# Editing a minibinder against a Saccharopolyspora Fur family regulator

The target was a Fur family transcriptional regulator from Saccharopolyspora.

Target sequence: MTPTHDGTSQWTPNREAVFQALVDTHGSVSAQRLHFTMHVNGHDIGLATVYRSLHALVASGHAELIHSANGTQLFCTATEGQTHRLVCRDCQRRVPITVTFADEWAAAVANDHGFADSHLVLEIAGHCGACASPPPAEAHPIATNNTC

Starting binder: PLENIRERREFEYRGFRVAIEVEYDPEDDEPAALVQFQVNEDYPEYAGMSDAELLARARELLVEIRDEIIAVVESAGLDAERARIFLMMLPRQ

Here is the predicted structure of the unmutated complex.
């Protein structure tokens, strides 16, 4: 779905193809992996063009750039990145999650109530591992560890 | 197969393996220069740096090598003033 704005359509066929490939990922993916997938599917598009298209999608608000734990740059659609996440109530850490079957369930519920073009926003709030587990060693006074 | 304009140059600079890849796709009517950085993990200055710190360093180095980027774009027969320049960090080796 290519958005239009102020009468100056900026979506080329290459950007549309990159966006659709990103949608079909149903999660996050590196530019290199997305490029490989597009080539396997018959697109003769260069890596620089894929990367340019991804950054254009991020700048326009249709995609998000996420740094993974190992430092790899990953891209997802803005809808995917904004709609399904875990949030730590203590430290505000956010973790994107993939929820495929819940999207289908939510769309069915929305349709049953006459809603169109629905999307699921799913936020699971809790305490991450670092915030949820008090250190066992702090059950003893720090200055008197001779009782260990 | 139809061939877009593609040009590539590789070198080492200040502890990174650098690749400049230039493409022009007539469908997009805008050249793209992708500058790829991969850290040399044996380089002592970068030992212990996070990926965010390495990205910040690569962005500084991108400015320092702008003449090399221009040269690659021009060697491909493209107008460097029209080219969009992008930085990509490659996975560690």

Every structure and binding outcome here was predicted by computation, and none was measured.

## E27H/L34M

Predicted affinity after E27H/L34M turned out lower than that of the reference, meaning the best design so far, which here was the starting binder. The edits replaced an acidic loop residue with histidine and a leucine in strand 3 with the more flexible methionine. Neither design could be placed reliably on the target, so contacts offered no explanation.

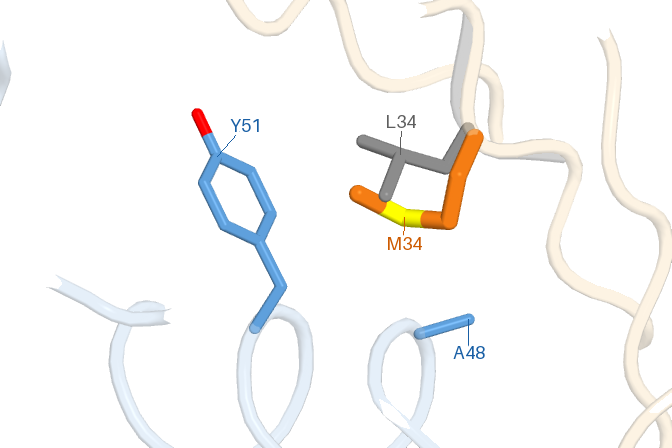
L34M near target Ala48 and Tyr51, with the old binder laid onto the new pose, the old side chain in gray, the new one in orange and target residues in blue. The close-ups each come from a single predicted structure, whose polar contacts are dashed; only those that persist from model to model count as bonds in the text.

## E30A/D51Q

Against the target, the E30A/D51Q mutant was predicted to perform worse than the reference. It gave up negative charge at binder Glu30, in a loop, and Asp51, in helix 1. The binding mode stayed uncertain, and the effects of the edits could not be separated.

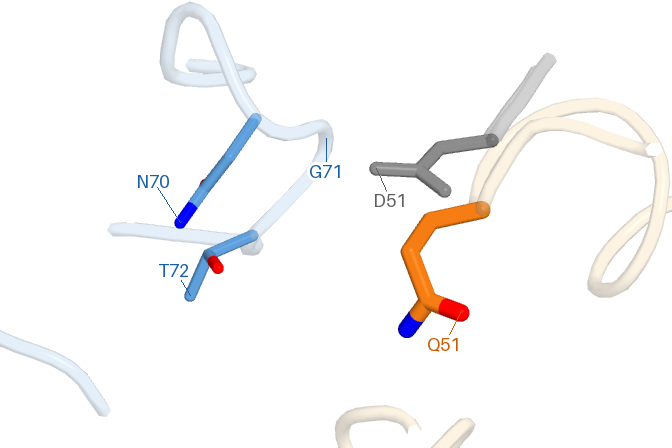
D51Q with target Asn70, Gly71 and Thr72.

## E23L/A32W

With E23L/A32W, computed affinity fell relative to the reference. Binder Glu23 in strand 2 lost its carboxylate, while Ala32 in strand 3 became a bulky aromatic. The added hydrophobic surface produced no dependable pose, and either edit could have been responsible for the drop.

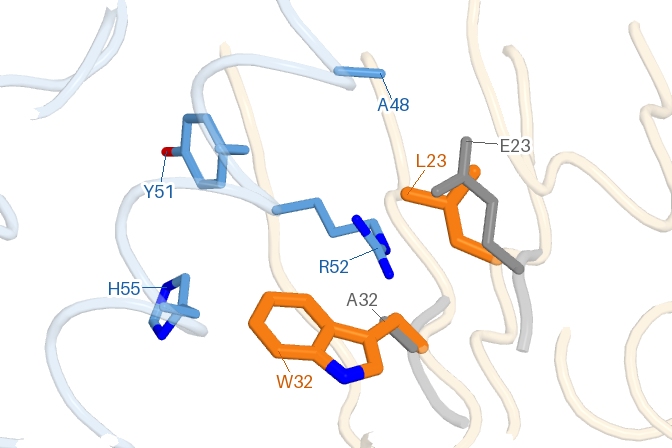
E23L/A32W with target Ala48, Tyr51, Arg52 and His55, the old binder laid onto the new pose.

## D51S

After D51S, the binder was expected to hold the target about as tightly as the reference did. Asp51 had no contacts that could be trusted, and the smaller, neutral Ser51 only grazed target Asn70. So faint a contact apparently added little, and the edit was not kept.

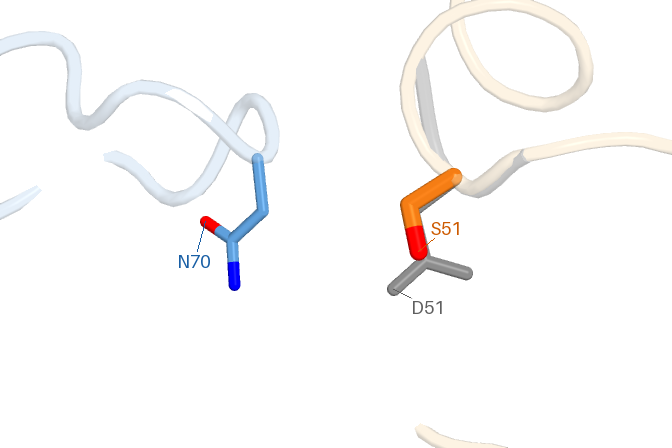
D51S beside target Asn70, with the old binder laid onto the new pose.

## E23K

Predicted affinity following E23K came out lower. This reversed the charge at binder position 23, with no reliable pose before or after. Together with the earlier leucine mutant, it hinted that an acid was useful here, though no contact showed why.

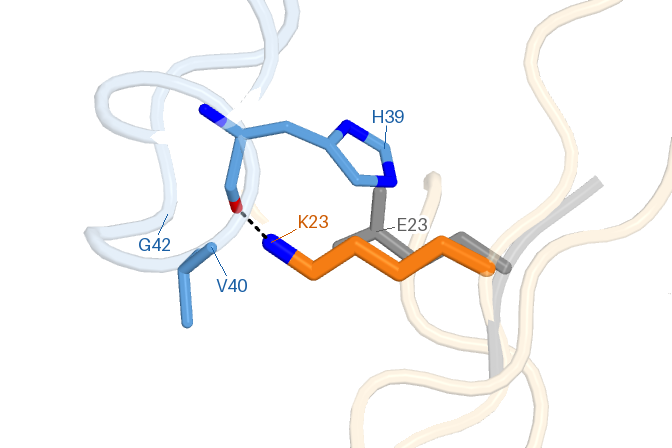
E23K with target His39, Val40 and Gly42, the old binder laid onto the new pose.

## L34N

The L34N mutant did worse than the reference in the predictions. Asparagine made this strand 3 position smaller and polar, and the placement on the target remained unresolved. Both mutants that replaced Leu34 had now lost ground, so the starting sequence was still the reference.

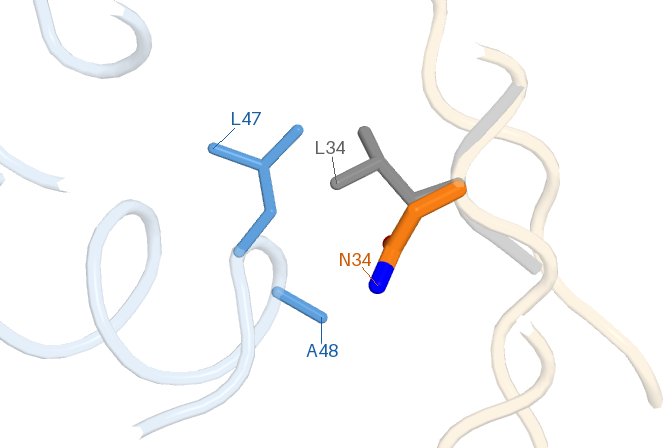
L34N near target Leu47 and Ala48, with the old binder laid onto the new pose.

## A33V

A33V raised the modelled affinity, and this mutant became the reference. The complex now had a credible pose, yet binder Val33 made no consistent contact with the target. Beta-branched residues suit strands, so valine may have helped indirectly by steadying strand 3.

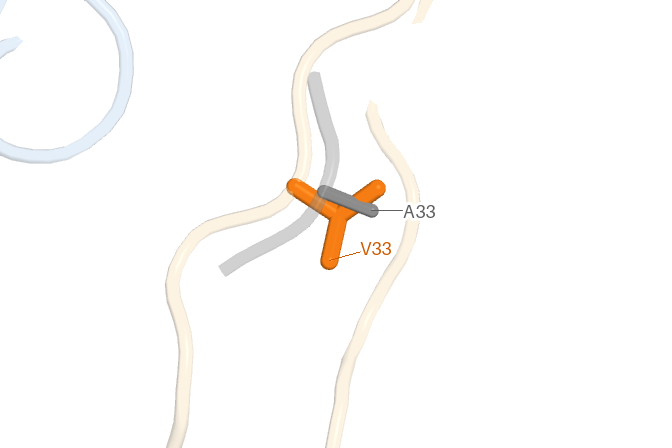
A33V, with no target residue close enough to be drawn.

## E23D

After E23D, the binder was predicted to grip the target more tightly than the reference did, and the edit was carried forward with A33V. Binder Glu23 had packed against target Gly46 and Ala48, hydrogen bonding to the backbone of Leu47, Ala48 and Thr49 and to the Thr49 side chain. Asp23 kept all of this except the Leu47 bond, and binder Arg6 newly packed against Gly46.

These target residues lie where a loop enters a helix, a place where exposed backbone NH groups welcome a carboxylate. The shorter aspartate may have capped the helix with less flexibility, or let the binder sit closer.

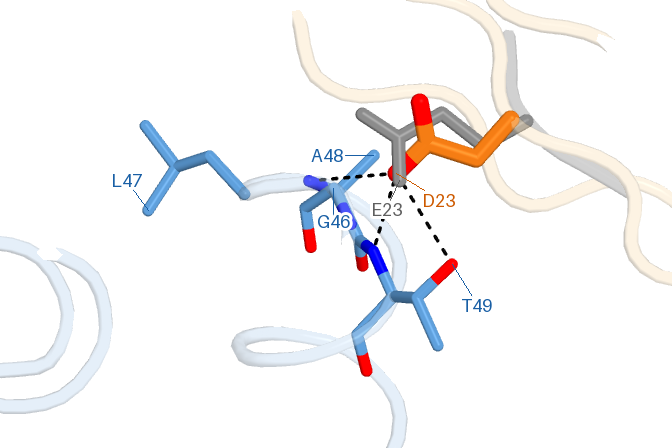
E23D with target Gly46, Leu47, Ala48 and Thr49.

## E21D/D23L

Computed affinity following E21D/D23L turned out far lower. In the reference, binder Glu21 rested against target Leu47, and Asp23 hydrogen bonded to Ala48 and Thr49. The mutant lost its defined pose altogether. A leucine side chain cannot accept hydrogen bonds, which made D23L the likelier culprit, although this pair alone could not establish that.

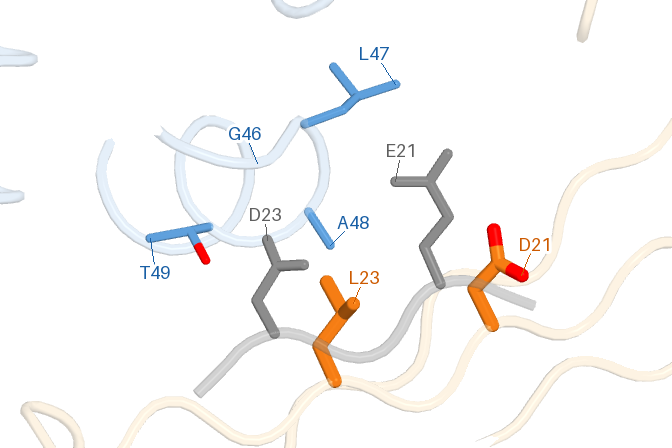
D23L and E21D with target Gly46, Leu47, Ala48 and Thr49.

## V33M/R92F

The V33M/R92F mutant was predicted to bind less well than the reference. Binder Met33 only brushed target Ala48, as Val33 did in this reference, and loop position 92 had no lasting target contact as either arginine or phenylalanine. Binder Glu30 even gained packing against target Arg52, so contacts did not explain the decline. Losing valine's strand preference was one possibility, but R92F could also have contributed.

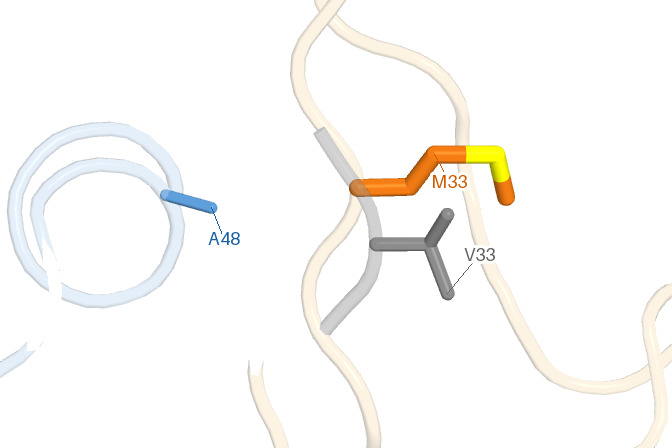
V33M beside target Ala48.

## Q36Y

Q36Y lowered the expected affinity sharply. Binder Gln36, in strand 3, had made only glancing contact with target Leu47, and with tyrosine there the complex no longer had a trustworthy pose. An aromatic ring can pack well against leucine, but here it may have been too bulky for the available space.

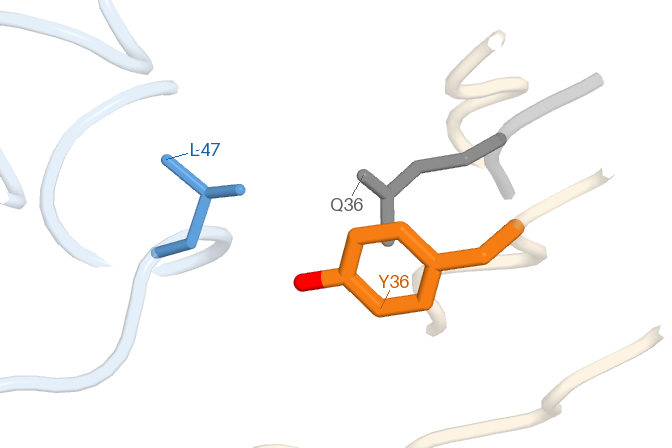
Q36Y beside target Leu47.

## D25S/E27D

After D25S/E27D, the modelled hold on the target was about as tight as the reference's. Binder Ser25 hydrogen bonded to target Asn14 as Asp25 had, and Asp27 lay against target Pro13 as Glu27 had. This loop seemed to tolerate smaller polar residues that preserved its contacts. Neither edit was kept.

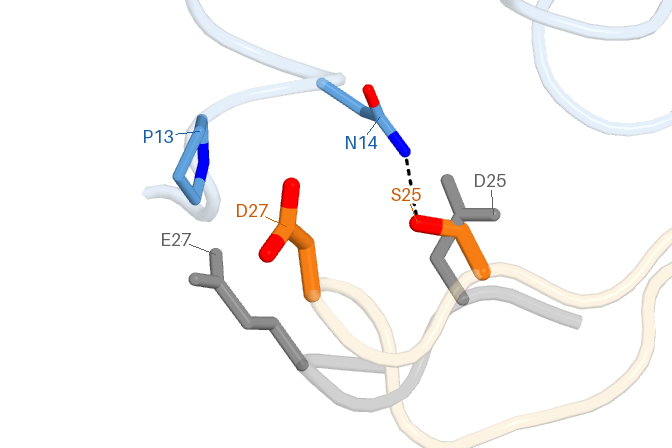
E27D and D25S with target Pro13 and Asn14.

## L90F

Predicted affinity following L90F was lower than the reference's. Binder Leu90, in a loop, had just reached target Gln32, whereas Phe90 found no regular partner on the target. The larger ring perhaps fitted poorly, though losing such a marginal contact was a thin explanation.

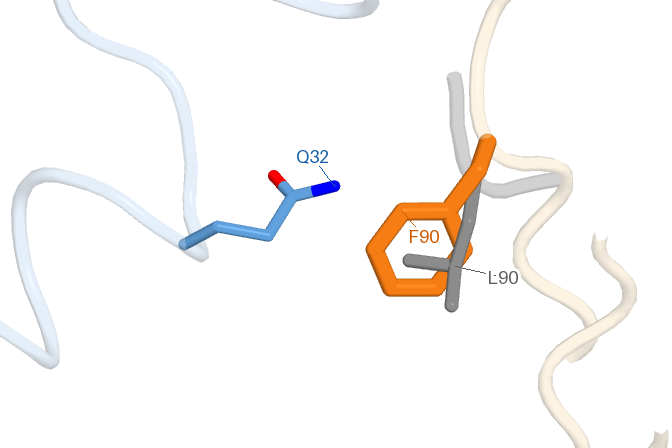
L90F near target Gln32.

## E21D

On its own, E21D was predicted to outperform the reference, and it joined A33V and E23D. Binder Glu21 had packed against target Leu47, while Asp21 only skimmed Leu47 and Ala48. Lighter contact was no obvious reason for a gain, but shortening the side chain may have eased crowding or drawn its charge back from a hydrophobic patch.

This mutant also clarified E21D/D23L, which had been made from the same reference. Since E21D helped when Asp23 was present, that large predicted loss pointed to D23L.

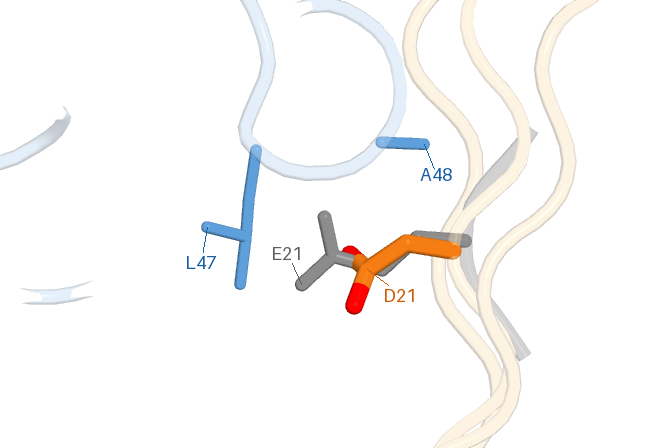
E21D with target Leu47 and Ala48.

## A71G/R84Q

With A71G/R84Q, computed affinity rose above that of the reference, and both edits were kept. Binder position 71, in helix 1, had no persistent target contact before or after. In strand 4, Arg84 had likewise lacked one, but Gln84 hydrogen bonded to target Arg52. Binder Asp23 also gained packing against target Thr49.

A neutral amide can accept a hydrogen bond from arginine, whereas another arginine would tend to repel it. That made R84Q a plausible source of the gain, but neither edit was tested alone.

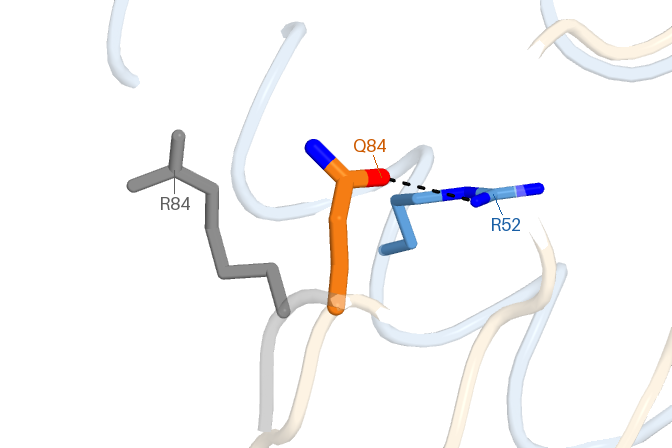
R84Q with target Arg52.

## The best design and what the target wants

The best design combined E21D/E23D/A33V/A71G/R84Q. It was predicted to bind far better than the starting binder, and its modelled interface was well defined.

Final binder: PLENIRERREFEYRGFRVAIDVDYDPEDDEPAVLVQFQVNEDYPEYAGMSDAELLARARELLVEIRDEIIGVVESAGLDAERAQIFLMMLPRQ

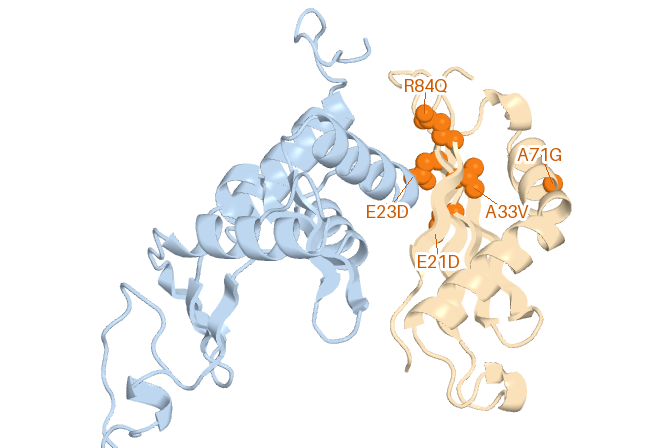
The whole final complex, with the target in pale blue, the binder in pale orange and the side chains that differ from the start as orange spheres.

Most clearly, the predictions favored a short acid at binder position 23. In the final model, Asp23 hydrogen bonded to the backbone of target Leu47, Ala48 and Thr49 and to the Thr49 side chain. Glutamate made similar contacts but fared less well, and every mutant with leucine or lysine there did worse than its reference.

Next to this anchor, the models favored nonpolar packing along the target helix. Binder Leu34 lay against target Leu47, Ala48 and Tyr51, and the small Ala32 against Ala48 and Arg52. Binder Phe86 covered Tyr51 and Arg52, Met88 met Gln32 and Tyr51, and the Leu87 backbone hydrogen bonded to Tyr51.

Around target Arg52, the predictions favored hydrogen bond acceptors: a salt bridge from binder Asp28, the Gln84 amide, and the backbone of Glu30 and Pro31. Binder Asp25 and Asp28 bonded to target Asn14, where serine at position 25 also served. Binder Asn4 and Arg6 engaged target Asp44, with Arg6 forming a salt bridge and packing against Ile45 and Gly46. Many of these roles came from the final model alone and were never tested by a single edit.

At the margins of the interface, the predictions favored valine at binder position 33 and aspartate at 21. They argued against giving up the acid at 23, making Leu34 polar, or placing aromatic rings at 36 or 90.